A nanobody against a 23S rRNA methyltransferase

The surface this nanobody covers is made of several short stretches of helix and the loops beside them, where aromatic rings, prolines and alanines lie among charged and polar side chains. It belongs to a 23S rRNA (guanine(745)-N(1))-methyltransferase from Planctomycetaceae, and the sequence used may be one domain of that protein. All structures and outcomes here come from computer prediction, with nothing measured at the bench.

Target sequence: MTESSLVRRLAGVPRLFDALRWMLEGGYRGHHGVVARHLNNVGRVLDLGCGTGIYAPFFPPDSYVGADLSEAYIAAAQAKFPGHRFVVQDGTRTSFQEAEFDACMISGVLHHLDDSQAAQLLEEASRVVRPGGTIVVWEDIPSRWWNGVGHVIHRLDLGNHIRSPEGYRQLLQRHFTIVCSEHMRSGAMDYQVFQAKRPAAL

Starting nanobody (VHH, 118 residues): QVQLQESGGGLVQAGGSLRLSCAGSGRTDLIDRMAWFRQAPGKEREFVSSIILDVGFTVYRDSVKGRFTIARDNAANAVYLQMNSLKPEDTAVYYCAATVLFDPPPYWGQGTQVTVSS

The two are predicted to dock like this:
């Protein structure tokens, strides 16, 4: 087997799952809107749990760092977005300095973490974002009882810790002051979006 | 499977303007982002500007903000880079890049030379 044949096989499996999710999310237009509305011109941004880096193009390379625990996702992100910086990091314990970033985004991460892990991630996000800096978080929420398509999609979503909007709010309020929250529909999926700030020093 | 062709490069006096064009052919319906990069002699390739096609969101390198504008051509499967107030430090080969949905690496054009004389 040649290297190009192996590469095609590996790319084919992730592409199939990506294509199915893309269709279910209606092309991710809702997510693109969240970034455009809440993260425009915010300074240096940490994309904590960036996966394959799909939001990197919304930011100048000098203003963006993507961090993820997966070496494979980081390698894919670097290949796809060669101008942007991606690093392998444990989001609960990064090597970033205190107050290194003006903003942090956390998208689709918390619903994979239990409350202890989520609290550790948010504590680390608070540490690396400057006082008065911006946090934007958006996550899956349970489908409404009349949304049969949404219920099927949530069963296909592999997240173990999908919470109510209030559940996510309670996690965030330990470290941040919520400035804005909104519901967002992305295709058949329902999300809660929070824009919050790290408090200035007391 | 996507081919990109840049055009519009050339020689221009400092303070002048050029418009670069990038036309895509092949499987262009899956392109979600287009970008411009540049490479001066002896330097690394650097980001200049990009556009996310579905929402029209644009991003610029700080040194070109206010001077360069990226836009989509309404009539063609193409993007433009309008470059105003050109400076000698803008001299480089300019490359168009396109990100295709579900493909990891971007597709690159062959480049077009921009030379800004003082």
């Amino acid at each position: 087997m040649t290297e190009s044949s192996l590469v095609r096989r590996l790319a084919g499996v992730p592409r199939l799952f990506d294509a199915l999710r893309w269709m279910l999310e209606g092309g991710y237009r809702g997510h693109h809107g969240v970034v455009a509305r809440h993260l425009n011109n915010v300074g240096r941004v940490l994309d904590l749990g960036c996966g394959t880096g799909i939001y990197a193009p919304f930011f100048p390379p000098d203003s963006y760092v993507g961090a993820d625990l997966s070496e494979a996702y980081i390698a894919a992100a670097q290949a796809k977005f060669p101008g942007h910086r991606f690093v392998v990091q444990d989001g609960t314990r990064t090597s970033f300095q205190e107050a290194e970033f003006d903003a942090c985004m956390i998208s689709g991460v918390l619903h994979h973490l239990d409350d202890s892990q989520a609290a550790q991630l948010l504590e680390e996000a608070s540490r690396v974002v400057r006082p008065g800096g911006t946090i934007v978080v958006w996550e899956d929420i349970p489908s409404r009882w009349w949304n049969g398509v949404g219920h099927v999609i949530h069963r296909l979503d592999l997240g173990n810790h999908i919470r109510s909007p209030e559940g996510y709010r309670q996690l965030l309020q330990r470290h941040f002051t919520i400035v804005c929250s909104e519901h967002m529909r992305s295709g058949a999926m329902d999300y809660q979006v929070f824009q919050a700030k790290r408090p200035a020093a007391l | 499977q996507v081919q990109l062709q840049e055009s519009g490069g050339g020689l221009v006096q400092a303070g002048g303007s050029l418009r670069l064009s990038c036309a895509g052919s092949g499987r262009t319906d899956l392109i979600d982002r287009m970008a411009w990069f540049r490479q001066a002699p002896g330097k690394e390739r650097e980001f200049v500007s990009s556009i996310i096609l579905d929402v029209g969101f644009t991003v610029y390198r700080d040194s070109v903000k206010g001077r360069f504008t990226i836009a989509r051509d309404n009539a063609a499967n193409a993007v433009y880079l309008q470059m105003n107030s050109l400076k000698p430090e803008d001299t480089a080969v300019y490359y168009c890049a396109a990100t295709v949905l579900f493909d990891p690496p971007p597709y690159w054009g062959q480049g077009t030379q921009v030379t800004v004389s003082s």

Numbering runs sequentially along each chain and follows no antibody scheme. At the start, the binder's CDR2 lies across the target's His32, Ala36, Asn40 and the run from Pro57 to Pro60. CDR3 reaches the target helix carrying Arg15, Asp18, Ala19 and Trp22, as well as Lys80 and Pro82. From CDR1, Arg33 meets the target's Pro57 and Phe81, while framework Phe47 rests on the target's Pro61.

R33Y changes CDR1, and with it recognition of the target is predicted to improve greatly. The tyrosine sits against the target's Pro57 and Phe81, just as the arginine does. Nearby, binder Asp54 trades its hydrogen bond to the target's His32 for a salt bridge with Arg29, and binder Val55 draws away from His32. An aromatic ring is a reasonable partner for proline and phenylalanine, but with the same neighbours before and after, the contacts do not explain so large a gain. R33Y is carried forward.

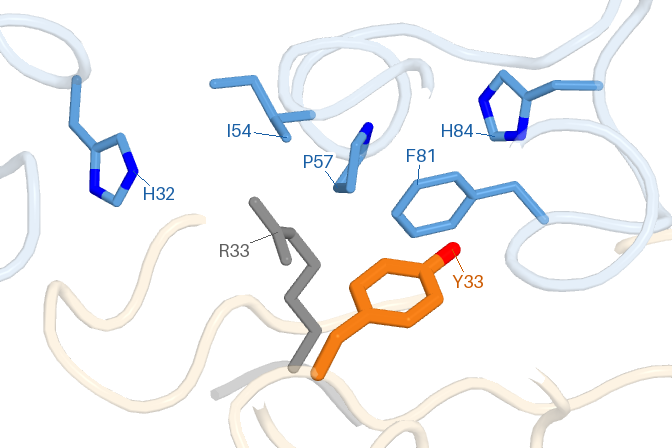
R33Y with the target's Pro57, Phe81 and neighbours in blue, the old side chain in gray and the new one in orange. Dashes in these pictures mark polar contacts in a single prediction; the discussion ignores those that don't recur across predictions.

In the I52L variant, the modelled bond with the target is about as strong as in the best design so far. Both isomers fit against the target's Pro57 and Phe58, which suggests that this CDR2 position tolerates either branching pattern. Binder Asp54 loses its salt bridge to the target's Arg29 at no evident cost. Ile52 stays.

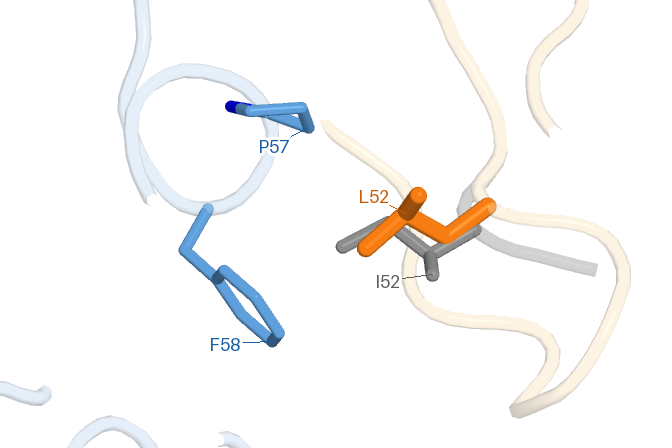
I52L beside the target's Pro57 and Phe58.

For F102Y, in CDR3, predicted binding is impaired. Phenylalanine nestles against Asp18, Ala19 and Trp22 on the target helix, whereas tyrosine keeps only Trp22. The added hydroxyl may be hard to accommodate there, shifting the ring off the helix. The Asp54 salt bridge also goes, but it does so in I52L without harm, so the poorer fit of the ring is the likelier cause. Phe102 stays.

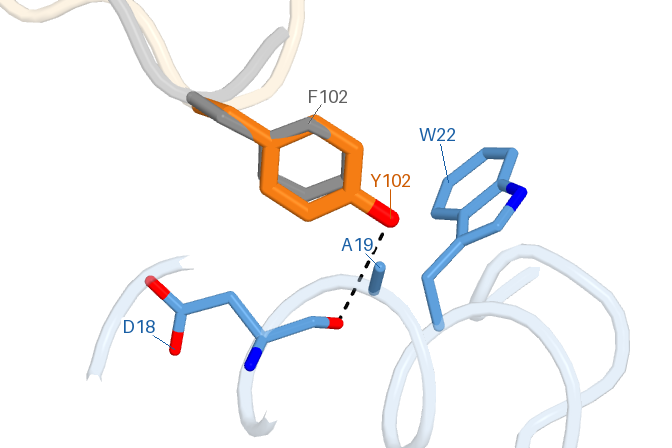
F102Y beside the target's Asp18, Ala19 and Trp22.

According to the prediction, V55I makes the binder better at holding the target. Valine at this CDR2 position only grazes the target's His32, while isoleucine, one carbon larger, reaches Phe58. The gain plausibly comes from covering more of the target with a nonpolar side chain. V55I joins R33Y in the best design so far.

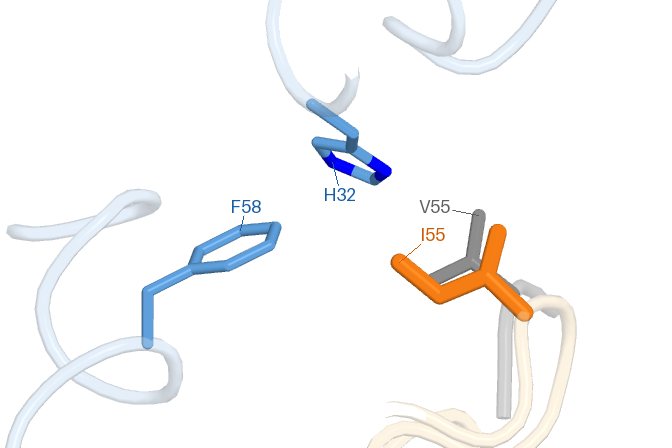
V55I with the target's His32 and Phe58.

The next variant combines F57Y in CDR2 with P105V in CDR3, and it is predicted to bind more tightly than the best design so far. In that design, binder Phe57 touches only the target's Phe58. Tyrosine extends the contact to Ala36 and Asn40 and makes a hydrogen bond to Asn40, whose amide is a natural partner for a hydroxyl. Val105 meets the target's Ala79, as the proline does. Elsewhere, binder Asp54 and Ile55 settle against the target's His32, with Asp54 hydrogen bonding to it, and framework Phe37 leaves the target's Gly83. The visible changes centre on CDR2, but neither mutation is tested alone, so the gain belongs to the pair. Both are kept.

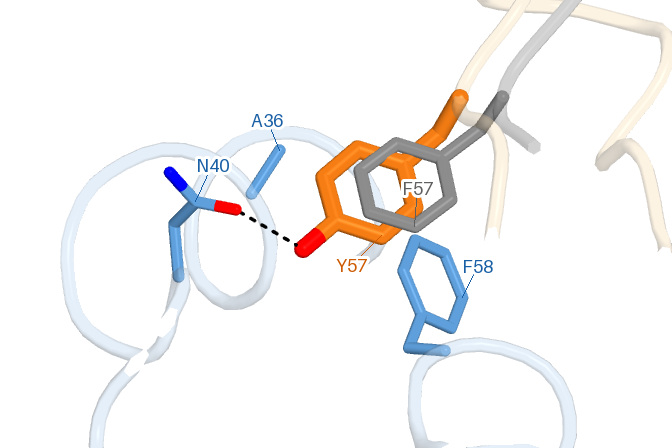
F57Y with the target's Ala36, Asn40 and Phe58.

The D54E variant is expected to keep roughly the affinity of the best design so far. Aspartate lies against the target's Arg29 and His32 and hydrogen bonds to the histidine. The longer glutamate gives up His32 and forms a salt bridge with Arg29. Binder Ile55 also loses His32, Tyr57 sits less closely on the target's Asn40, and Phe37 regains Gly83. The new charge pair seems only to offset what is lost, and Asp54 stays.

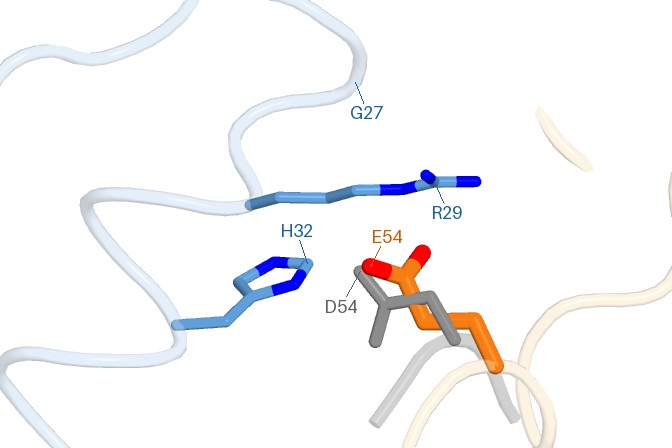
D54E with the target's Gly27, Arg29 and His32.

Should Y33F be made, recognition of the target is predicted to continue much as before. By now binder Tyr33 touches only the target's Pro57, and phenylalanine touches both Pro57 and Phe81. The hydroxyl appears dispensable, and the added contact brings no clear benefit. Tyr33 stays.

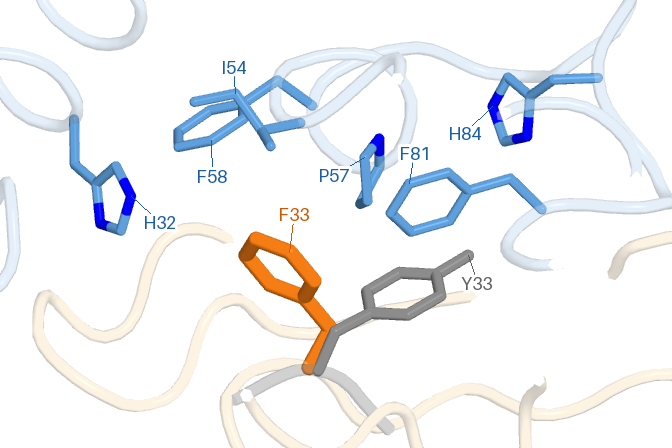
Y33F among the target's Pro57, Phe58, Phe81 and neighbours.

In the Y33R variant, which restores the starting residue, the computed bond with the target is about as strong as in the best design so far. Arginine reaches the target's Pro57 and Phe81, where tyrosine meets Pro57 alone. This is striking, given the large gain from R33Y. The mutations adopted since may have steadied the interface enough that position 33 matters less, though the contacts do not settle the question. Tyr33 is retained.

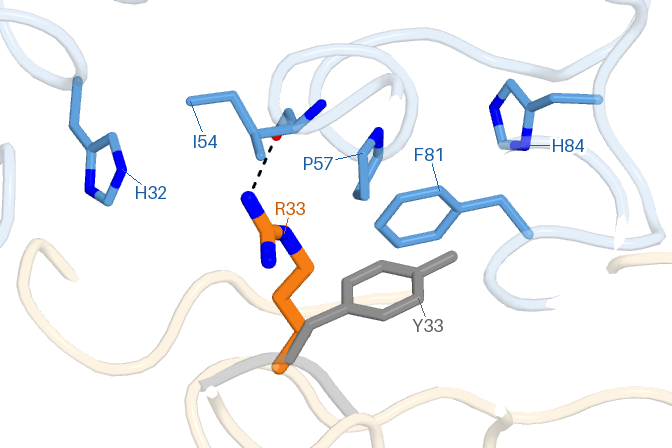
Y33R among the target's Pro57, Phe81 and neighbours.

With Y57G and P106L together, predicted binding is impaired. Glycine has no side chain to replace the tyrosine's contacts with the target's Ala36, Asn40 and Phe58, and the hydrogen bond disappears with them. In CDR3, Leu106 keeps the proline's partners, Lys80 and Pro82. Binder Phe37 and Trp108 move onto the target's Pro82, while Asp54 and Ile55 loosen from His32 and Thr99 from Phe81. Removing the ring is the more obvious explanation, although this variant cannot separate the two mutations. Neither is kept.

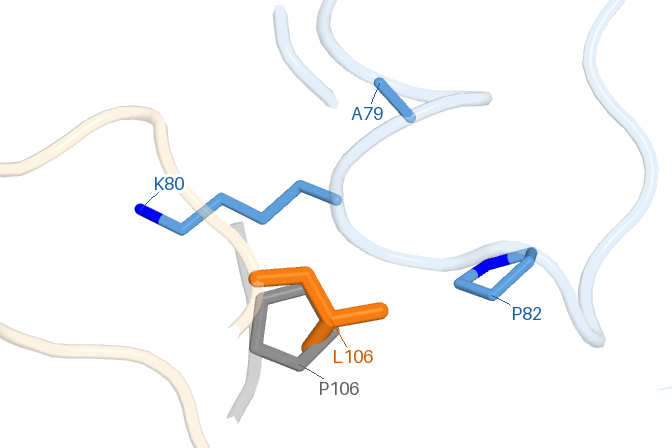
P106L with the target's Ala79, Lys80 and Pro82.

According to the prediction, Y33R combined with V105E makes the binder no better or worse at holding the target. Arg33 stays on the target's Pro57 and Glu105 on its Ala79, while binder Tyr57 eases away from Asn40. Proline, valine and glutamate all make the same contact from position 105, which suggests that it places few demands on the side chain. The best design so far is unchanged.

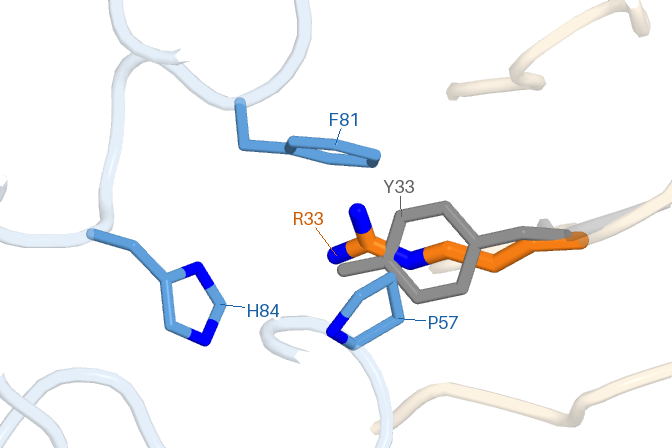
Y33R with the target's Pro57, Phe81 and His84.

Pairing F102N with P106K gives a variant predicted to bind far more weakly than the best design so far. The small, polar Asn102 finds no lasting contact where phenylalanine covers the target's Asp18, Ala19 and Trp22. Lys106 only brushes the target's Lys80, Phe81 and Pro82, and it brings a positive charge close to another. A new hydrogen bond from binder Lys65 to the target's Asn41 does not compensate. Both CDR3 footholds weaken at once, so the loss cannot be divided between them. Both mutations are dropped.

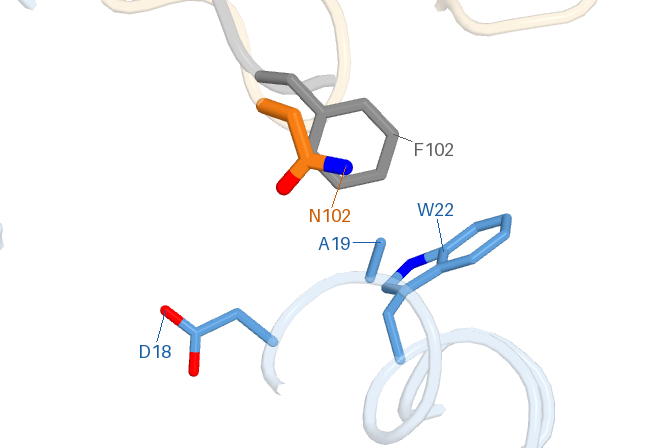
F102N beside the target's Asp18, Ala19 and Trp22.

The P104A variant is expected to keep about the same affinity. This CDR3 proline makes only glancing contact with the target's Arg15, Ala76, Ala79 and Lys80, and alanine skims the same residues except Arg15. The proline ring apparently contributes little, either as a contact or as a restraint on the loop. Pro104 stays.

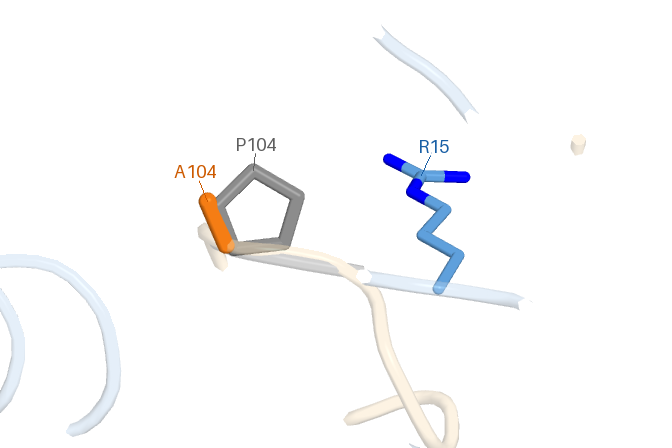
P104A near the target's Arg15.

Should Y57E be made, recognition of the target is predicted to deteriorate sharply. Glutamate keeps the target's Ala36 but loses Phe58 and Asn40, including the hydrogen bond. Binder Asp54 also sits less snugly on His32, although Phe37 picks up Gly83. This mutation isolates position 57, and it suggests that a flexible, charged side chain is a poor substitute for a ring on this largely nonpolar patch. That reading also fits the Y57G variant. Tyr57 stays.

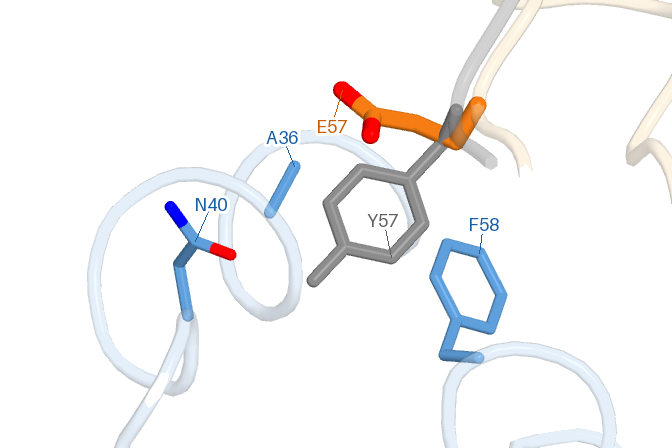
Y57E with the target's Ala36, Asn40 and Phe58.

In the variant carrying I55F and V100W, the modelled bond with the target is weaker than in the best design so far. Phe55 spreads over the target's His32, Gly33 and Phe58, where isoleucine now touches only His32, but binder Asp54 loses its hold on His32 and Tyr57 slackens against Asn40. In CDR3, the backbone hydrogen bond from Val100 to the target's Lys80 passes to Leu101, leaving Trp100 with only a faint contact. Either bulky ring could be displacing its neighbours, and neither mutation is kept.

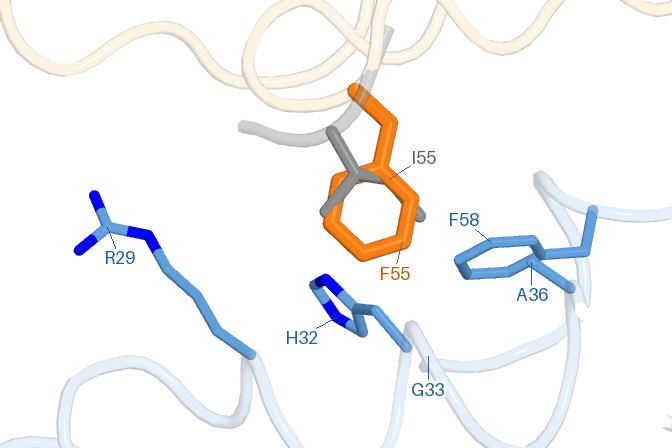
I55F among the target's His32, Gly33, Phe58 and neighbours.

With I55L and V59T, both in CDR2, predicted binding is essentially unchanged. Leu55 touches the target's Phe58 as well as His32. Thr59, similar in shape to valine but more polar, keeps the target's Phe59 and Pro60 and lets go of Phe58. Binder Asp54 again leaves His32, Tyr57 loosens from Asn40, and Phe37 gains Gly83. Because the same shifts are tolerated here, they probably do not by themselves explain the loss with I55F and V100W. Ile55 and Val59 stay.

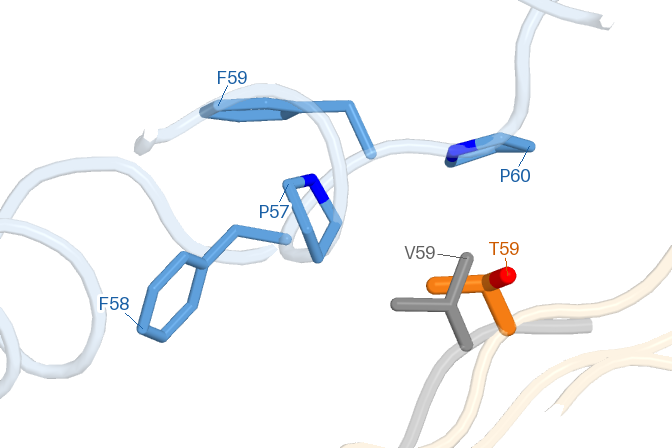
V59T along the target's Pro57, Phe58, Phe59 and Pro60.

The best design overall carries R33Y, V55I, F57Y and P105V. It is predicted to bind far better than the starting nanobody, and its interface is modelled with confidence.

Final sequence: QVQLQESGGGLVQAGGSLRLSCAGSGRTDLIDYMAWFRQAPGKEREFVSSIILDIGYTVYRDSVKGRFTIARDNAANAVYLQMNSLKPEDTAVYYCAATVLFDPVPYWGQGTQVTVSS

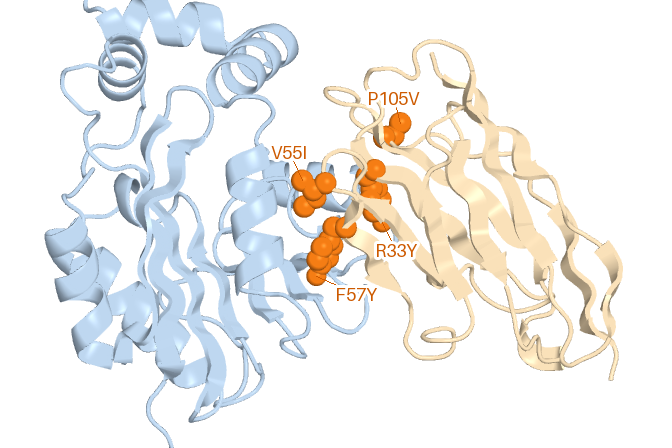
The final complex, with the target in pale blue, the binder in pale orange and the side chains that differ from the start as orange spheres.

Against this target, the predictions favor a binder anchored by aromatic rings in CDR2 and CDR3. Tyrosine at binder position 57 covers the target's Ala36 and Phe58 and hydrogen bonds to Asn40, while phenylalanine at 102 lies against Asp18, Ala19 and Trp22. Medium-sized aliphatic side chains suit binder positions 52 and 55, near the target's Pro57, Phe58 and His32, with isoleucine preferred to valine at 55. CDR3 also holds the target's Lys80 through backbone hydrogen bonds from Val100 and Asp103, with Pro106 resting on Lys80 and Pro82. Tyrosine at 33 brings a large predicted gain in the starting design, yet phenylalanine or arginine serves about as well in the improved one. Either acidic residue fits at 54, and positions 59, 104 and 105 tolerate the changes tried. The predictions argue against glutamate at 57 and tyrosine at 102. With less certainty, since these appear only in pairs, they also disfavor glycine at 57, asparagine at 102, leucine or lysine at 106, and large rings at 55 and 100.